# Nanobody design against a bacterial DUF3781 domain-containing protein

Target, DUF3781 domain-containing protein: MNADHELLKNLDRLHTTELGIKRIKRNLSLDTDNVVDWCKTEINSANAVIIRNGKNWYVNVDNCIITINAYSYTIITAHKEN

Starting nanobody, numbered sequentially rather than by an antibody scheme: QVQLVESGGGSVQAGGSLRLSCAASGRTSGILAIAWFRQAPGKERENVAVILWKDGTTYYAESVKGRFTISRDNAKNTVYLQMNSLKPEDTAVYYCAALVPLSDDGDEDDVEFYWGQGTQVTVSS

Predicted structure:
């Protein structure tokens, strides 16, 4: 499947906005401001599930869901599974 | 909430066929995609096939292209995985998953994954 390989090959392009850092840190209760590196590690995990749909990749890993714009590589949001 | 129930697993000889079903119930109107995954003992879960709800586009793992077909029955909210020319390497627990927005407002940035319980497929040589 090309979509999951494409994301995994381009993890260095991931970024987010200043507001995105605050939102993701809050939503996931992270202890670090380096949320982009945290997301890269999780997405690169062997147990990550990646689905491309429309403009986004969706990653389910370690009871978290990460949404990434597939054109800009912006981490849009992340949250814990309900 | 979306519930998924897999069925159709079993034991077959190499070269045989099986058809798996994934029946979706609950708030199914917002489903964005349904996918099949599989996991063999001691191995990582791998994506097998995906069907997108909007336009019916399908994707397959290279190891199953030409042998497996994912399809959808719109009237039954059911997705099928037709597995032909089965090999011992296809032995695994097969799971379906649904990608669904958290809210009804059409915002696709916040989603949830719903998983079925899995169905065992065993292919003997």
């Amino acid at each position: 499947m090309n979509a999951d390989h494409e994301l995994l090959k381009n993890l260095d392009r991931l970024h987010t906005t200043e507001l995105g850092i605050k939102r993701i840190k809050r939503n996931l209760s992270l202890d670090t401001d380096n949320v982009v590196d945290w997301c890269k590690t999780e997405i690169n995990s062997a147990n990550a599930v990646i689905i491309r749909n429309g403009k986004n990749w969706y990653v389910n890993v370690d009871n978290c869901i990460i949404t990434i714009n597939a054109y800009s590589y912006t981490i849009i949001t992340a949250h814990k599974e309900n | 909430q979306v519930q998924l129930v897999e069925s159709g697993g079993g034991s077959v000889q190499a070269g045989g066929s099986l058809r798996l079903s994934c029946a979706a119930s609950g708030r199914t109107s917002g489903i964005l995609a349904i996918a099949w995954f599989r996991q063999a003992p001691g191995k990582e879960r791998e994506n097998v096939a995906v069907i997108l709800w909007k336009d019916g586009t399908t994707y397959y793992a290279e190891s199953v292209k030409g042998r497996f077909t994912i399809s959808r029955d719109n009237a039954k909210n059911t997705v099928y995985l037709q597995m032909n020319s089965l090999k011992p390497e296809d032995t695994a627990v097969y799971y379906c998953a649904a990608l669904v927005p958290l809210s009804d407002d059409g915002d696709e940035d916040d989603v949830e994954f719903y998983w079925g319980q899995g169905t065992q497929v065993t292919v003997s040589s």

All structures and binding outcomes here were predicted from modelled interfaces, not measured.

## Candidate 1

Following the mutations Tyr59 to Arg, Asp110 to Gly and Phe113 to Asn, the nanobody was predicted to bind far less tightly. Its Phe113 had rested against target Ile51, Tyr58, Val59, Asn60 and Ile65, while the other two residues only grazed the target. The candidate could not be placed reliably, perhaps because a small amide covers that largely nonpolar patch poorly. The starting nanobody remained the working design.

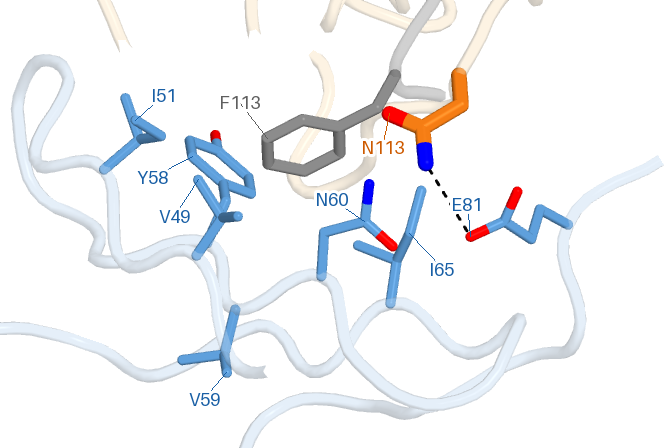
Phe113 to Asn, with the old side chain gray, the new one orange, and target residues including Ile51, Tyr58 and Ile65 blue. Each close-up shows one of several predicted models, with close polar atoms joined by dashes; the text counts only contacts that most of the models share.

## Candidate 2

The Val100 to Ala and Ser103 to Gly variant was predicted to bind better and became the working design. Neither CDR3 position touched the target steadily before or after, so any effect was probably indirect, through loop shape. Elsewhere, binder Leu32 gained packing against target Tyr58 and a backbone hydrogen bond to target Asn53, although some contacts disappeared, including that of binder Phe37 with target Ile51.

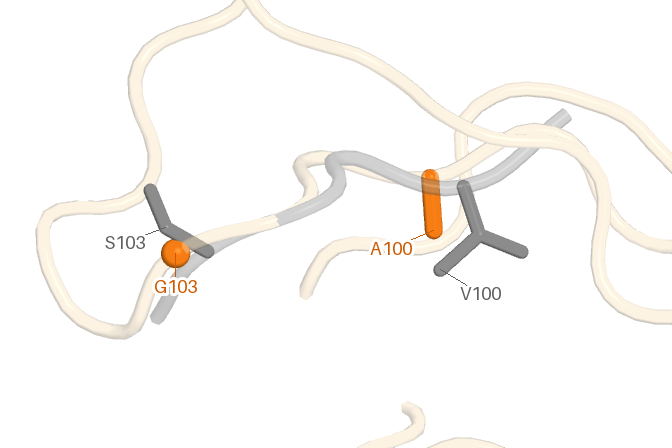
Val100 to Ala and Ser103 to Gly, with no target residue near enough to draw.

## Candidate 3

With Glu108 to Leu and Phe113 to Ser in place, modelled engagement was far worse, and neither was kept. Binder Glu108 had made backbone hydrogen bonds to target Asn56 and Tyr58, and binder Phe113 had covered target Ile51, Asn60 and Ile65. No dependable pose emerged. A small polar residue at 113 may again have left that patch bare.

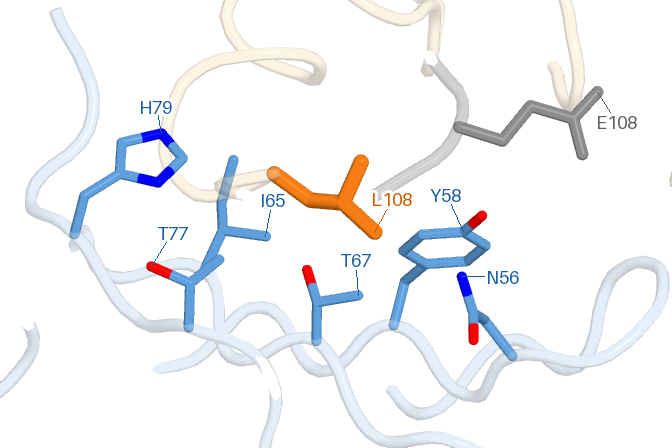
Glu108 to Leu, overlaid on the earlier pose, near target Asn56, Tyr58 and Thr67.

## Candidate 4

The predicted effect of Leu102 to Ile and Asp109 to Asn was improved binding, and both joined the working design. Like the aspartate, binder Asn109 hydrogen-bonded to target Asn56 and lay against target Ile76, so this site apparently needed no negative charge. Binder residue 102 lost a faint contact with target Asn82, and binder Glu112 also lost contacts there. These changes did not explain the gain.

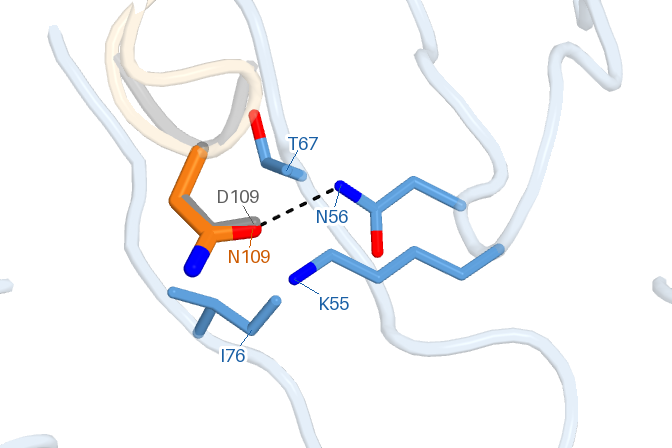
Asp109 to Asn beside target Lys55, Asn56, Thr67 and Ile76.

## Candidate 5

After Leu32 to Lys and Glu112 to Thr, the nanobody was expected to bind less tightly, so the working design stood. Binder Lys32 still met target Tyr58 and added a hydrogen bond to target Asn53. Binder Glu112 had bonded to target His79 and the Asn82 backbone while sitting near the like-charged target Glu81; threonine bonded to the backbone of target Lys80 instead. Two backbone hydrogen bonds, from binder Glu108 and Val111, were lost, which may have outweighed the gains.

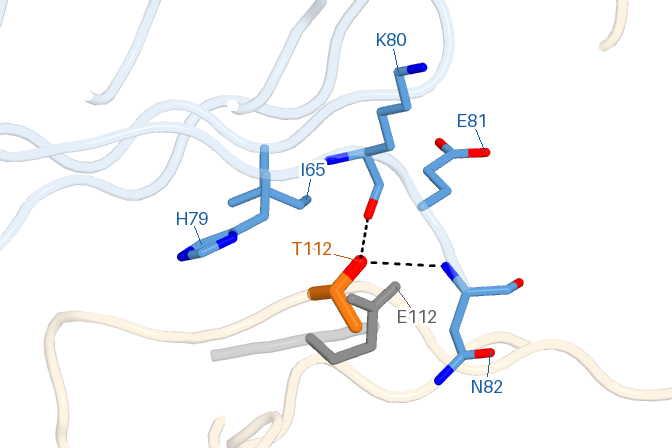
Glu112 to Thr beside target His79, Lys80, Glu81 and Asn82.

## Candidate 6

The variant with Ala33 to Val, Glu112 to Thr and Phe113 to Met was computed to bind better and became the working design. Binder Ala33 had only brushed target Ile51, whereas the larger valine packed against both Ile51 and Asn53. Threonine again bonded to the backbone of target Lys80, presumably also easing repulsion from target Glu81. Flexible, nonpolar Met113 kept target Asn60 and Ile65 and traded Ile51 for Glu81. Nearby, binder Ile102 and Asp110 gained contacts with target His79. No single mutation could be credited.

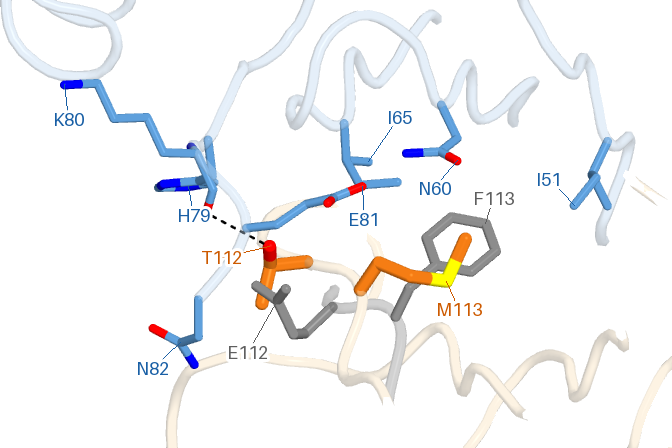
Phe113 to Met and Glu112 to Thr near target Asn60, Ile65, Lys80 and Glu81.

## Candidate 7

With Leu99 to Phe and Asn109 to Asp, the target was predicted to be engaged far worse, and the pair was discarded. Binder Leu99 had sat against target Tyr58 and Ile65, and binder Asn109 had bonded to target Asn56; the new pose was uncertain. Since aspartate had made that bond in earlier designs, crowding by the phenyl ring seemed the likelier cause.

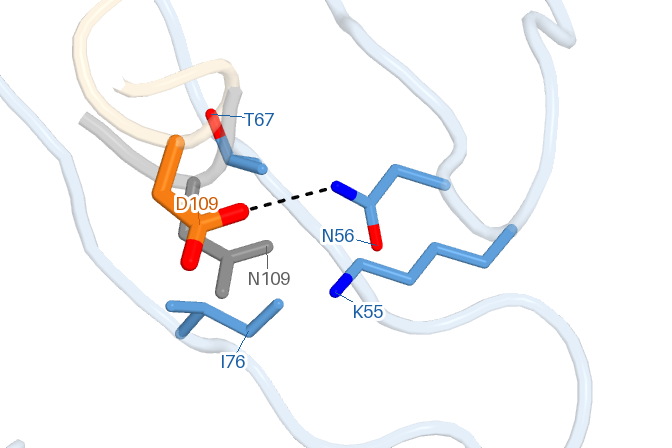
Asn109 to Asp among target Lys55, Asn56, Thr67 and Ile76.

## Candidate 8

Leu52 to Phe and Asp110 to Gly greatly reduced modelled engagement and were not retained. Binder Leu52 had skimmed target Ile51, Arg52 and Asn53, while binder Asp110 had packed against and hydrogen-bonded to target His79. No trustworthy pose resulted. Glycine has no side chain to offer the histidine and may also have loosened the loop.

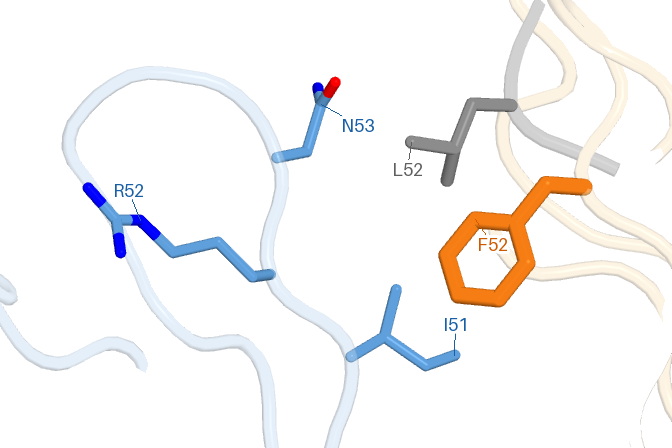
Leu52 to Phe next to target Ile51, Arg52 and Asn53.

## Candidate 9

Following Val33 to Leu, Glu108 to Trp and Asn109 to Trp, predicted binding was far weaker, leaving the working design unchanged. The original residues had met target Ile51 and Asn53, Tyr58, and Asn56 and Ile76, respectively. The candidate found no convincing placement, possibly because two bulky indoles could not fit where the loop hydrogen-bonded to the target's strand.

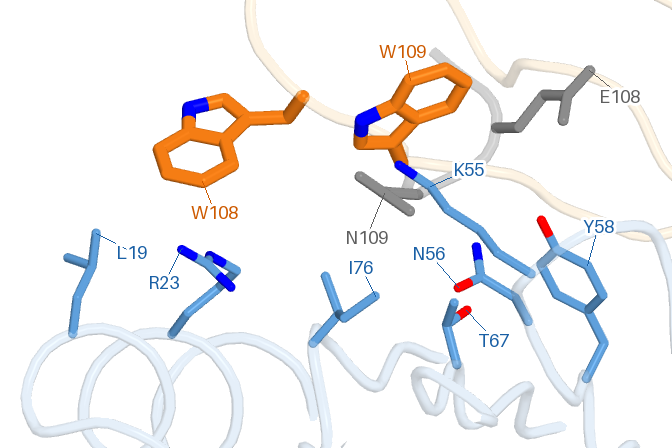
Asn109 to Trp and Glu108 to Trp near target Lys55, Asn56, Tyr58 and Ile76.

## Candidate 10

The Val33 to Gln, Val50 to Met and Val111 to Tyr variant was dropped, with far worse computed binding. Binder Val33 and Val50 had both touched target Ile51, and binder Val111 had leaned on target Tyr58. The new contacts could not be assigned, but every replacement was larger, suggesting that these close-packed sites had little spare room.

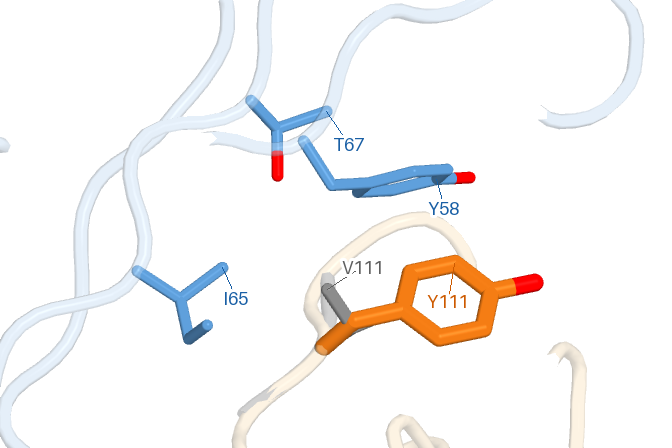
Val111 to Tyr, overlaid on the earlier pose, with target Tyr58, Ile65 and Thr67.

## Candidate 11

With Leu99 to Ile and Glu108 to Gly in place, predicted engagement fell far below that of the working design, which was kept. Binder Ile99 still packed against target Tyr58 and Ile65, and binder Gly108 retained the backbone bond to Tyr58 and added one to target Asn56. The contacts did not account for the loss; altered branching or a floppier loop might have contributed.

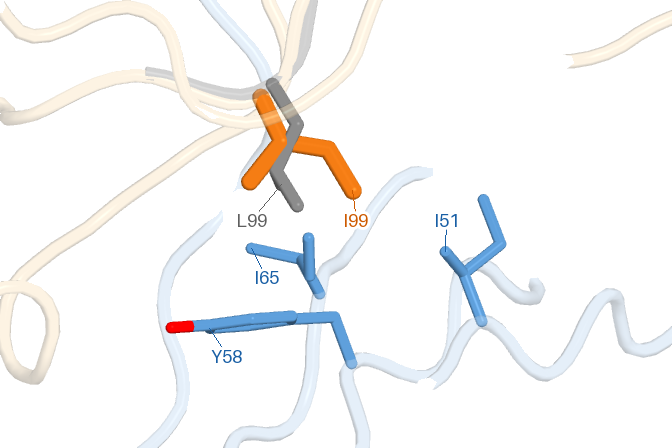
Leu99 to Ile beside target Ile51, Tyr58 and Ile65.

## Candidate 12

The computed effect of Asn109 to Ser and Val111 to Gly was a large loss of binding, and neither went forward. The pose was unreliable. Serine may have been too short to reach target Asn56 and Ile76 as asparagine had, and glycine removed the side chain that had lain against target Tyr58.

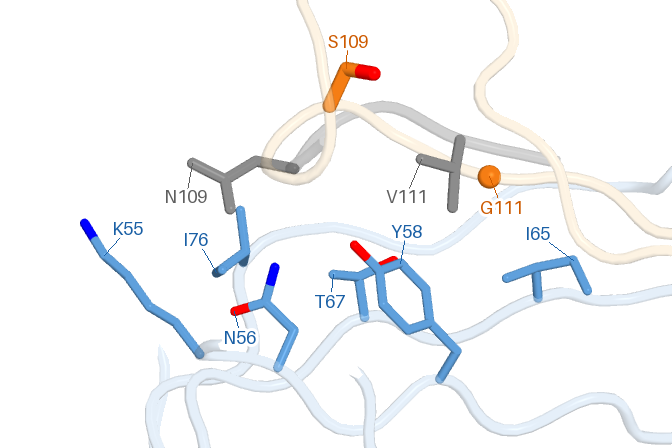
Asn109 to Ser and Val111 to Gly near target Asn56, Tyr58 and Ile76.

## Candidate 13

After Leu32 to Ile, Ile102 to Val and Tyr114 to Asp, the nanobody was predicted to bind much less tightly and was set aside. Binder Ile32 kept target Tyr58 and added Asn53, but residue 102 lost target His79, and residue 114 lost a marginal contact with target Asn82. Binder Val33 and Val50 also parted from target Asn53 and Ile51, respectively. Thinner packing overall was a plausible cause.

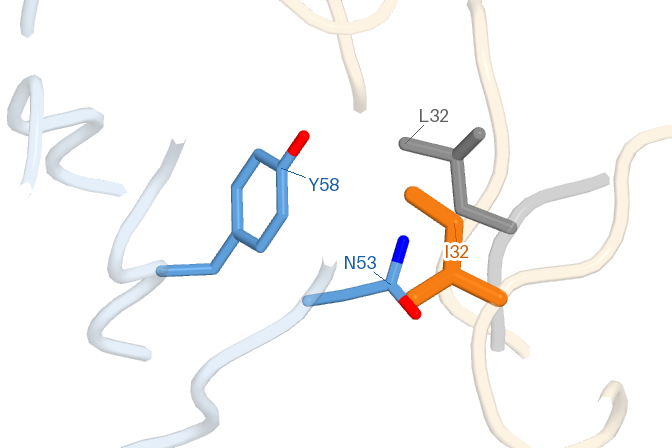
Leu32 to Ile with target Asn53 and Tyr58.

## Candidate 14

The Glu108 to Met and Met113 to Tyr variant was rejected, its modelled binding being far worse. Binder residue 108 kept its backbone bond to target Tyr58, while binder Tyr113 held target Asn60 and Ile65 but lost Glu81. Binder Asp110 no longer packed against target His79, and binder Thr112 lost its bond to target Lys80. Phenylalanine had fitted at 113 earlier, so an aromatic ring alone was an unlikely explanation.

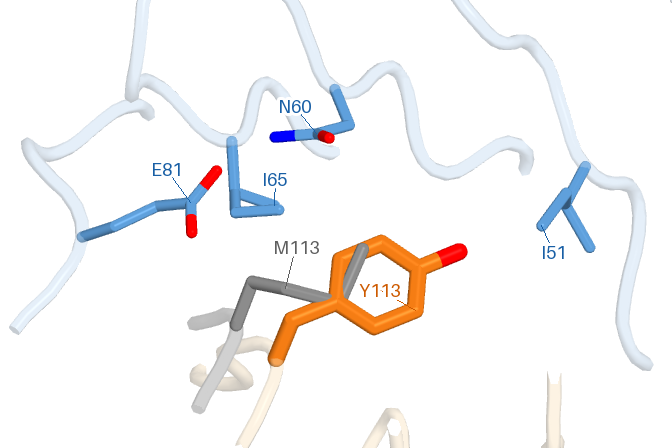
Met113 to Tyr among target Ile51, Asn60, Ile65 and Glu81.

## Candidate 15

With Asn109 to Thr and Val111 to Gln, expected engagement was far worse, and the working design stayed. The nanobody adopted a different pose. Its residue 109 left target Asn56 and Ile76 for Arg23, while its residue 111 left target Tyr58, hydrogen-bonding to Lys55, Asn56 and Asn69 and touching Ile76. The new polar contacts apparently did not compensate for losing the original fit.

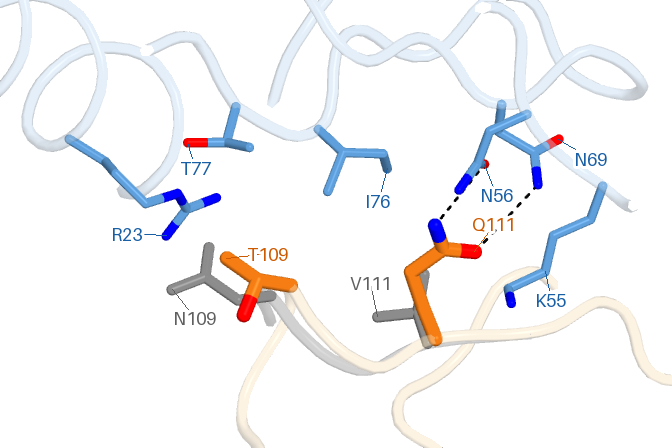
Val111 to Gln and Asn109 to Thr, with the earlier binder overlaid on this candidate's pose, near target Arg23, Lys55, Asn56 and Asn69.

## Candidate 16

Leu32 to Val, Val33 to Leu and Glu108 to Arg sharply reduced predicted engagement and were not adopted. Contact with target Asn53 passed from binder residue 33 to 32, while packing against target Ile51 and Tyr58 persisted, as did the backbone bond from binder residue 108. Such small shifts left the result unexplained, though the charge reversal may have mattered.

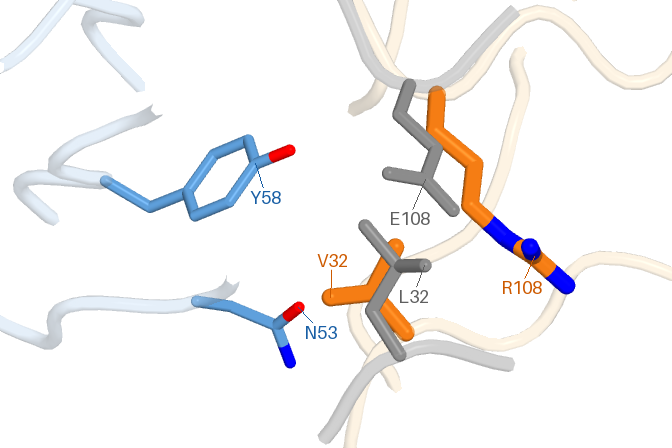
Glu108 to Arg and Leu32 to Val beside target Asn53 and Tyr58.

## Candidate 17

Following Leu32 to Phe, Asp110 to Pro and Val111 to Thr, binding was computed to be far weaker, and none was kept. Binder Leu32 and Val111 had both rested on target Tyr58, and binder Asp110 had bonded to target His79. No clear pose remained. Proline could have removed that bond and distorted the loop, while the other mutations brought bulk and polarity to the packing around the tyrosine.

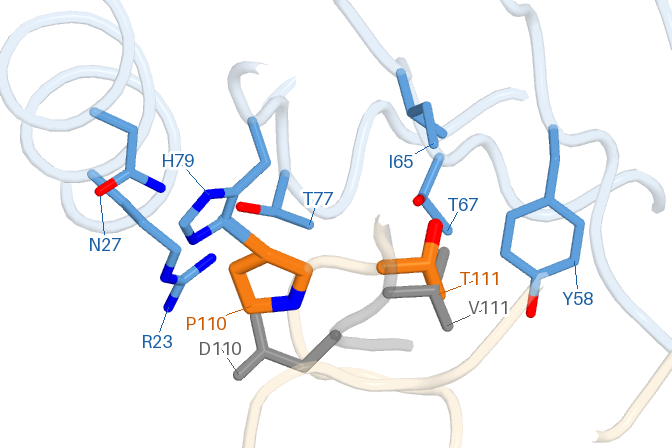
Val111 to Thr and Asp110 to Pro near target Tyr58, Thr67, Thr77 and His79.

## Candidate 18

The Leu32 to Ser and Met113 to His variant was predicted to bind far worse and was dropped. Binder Leu32 had covered target Tyr58, and binder Met113 had spanned target Asn60, Ile65 and Glu81. The candidate could not be positioned with confidence, plausibly because two nonpolar contacts had turned polar at once.

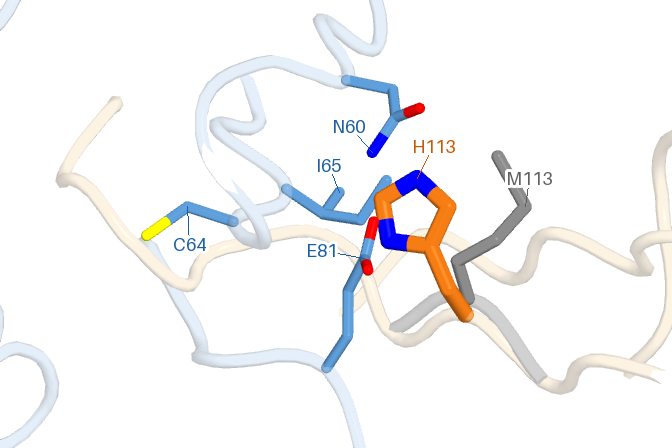
Met113 to His, overlaid on the earlier pose, with target Asn60, Cys64, Ile65 and Glu81.

## Final design and what the predictions favored

Candidate 6 was the best overall, with a confidently modelled interface and far better predicted binding than the start. It carried Ala33 to Val, Val100 to Ala, Leu102 to Ile, Ser103 to Gly, Asp109 to Asn, Glu112 to Thr and Phe113 to Met.

Final nanobody: QVQLVESGGGSVQAGGSLRLSCAASGRTSGILVIAWFRQAPGKERENVAVILWKDGTTYYAESVKGRFTISRDNAKNTVYLQMNSLKPEDTAVYYCAALAPIGDDGDENDVTMYWGQGTQVTVSS

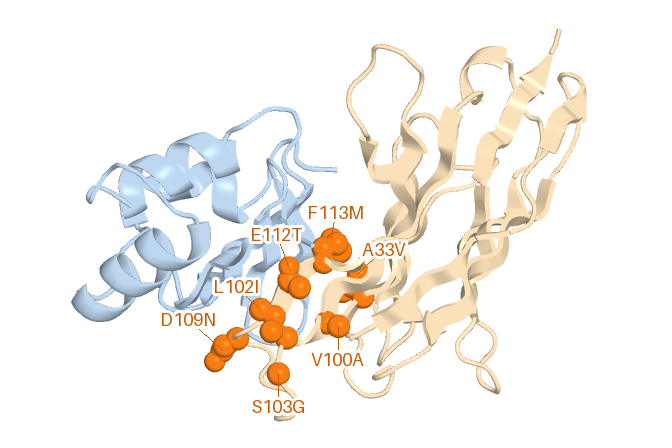
The final complex, with the target pale blue, the nanobody pale orange and side chains that differ from the start as orange spheres.

Mutations always came in groups, so preferences at single positions remain inferences. The predictions favored moderately sized nonpolar side chains over the target's strands: binder Leu32, Leu99 and Val111 around target Tyr58, binder Val33 and Val50 on target Ile51, and methionine or phenylalanine at binder 113 over target Asn60 and Ile65.

They also favored a run of CDR3 hydrogen bonds: Glu108 through the backbone to target Tyr58, Asn109 to target Asn56, Asp110 to target His79, and a neutral Thr112 to the target Lys80 backbone, beside acidic Glu81.

Candidates fared worse in the models when they put polar residues at binder 32, 111 or 113, went beyond valine's size at 33, reshaped either leucine at 32 or 99, replaced Glu108 or Asp110, or put tryptophan, serine or threonine at 109. Keeping the same contacts did not guarantee keeping the predicted affinity.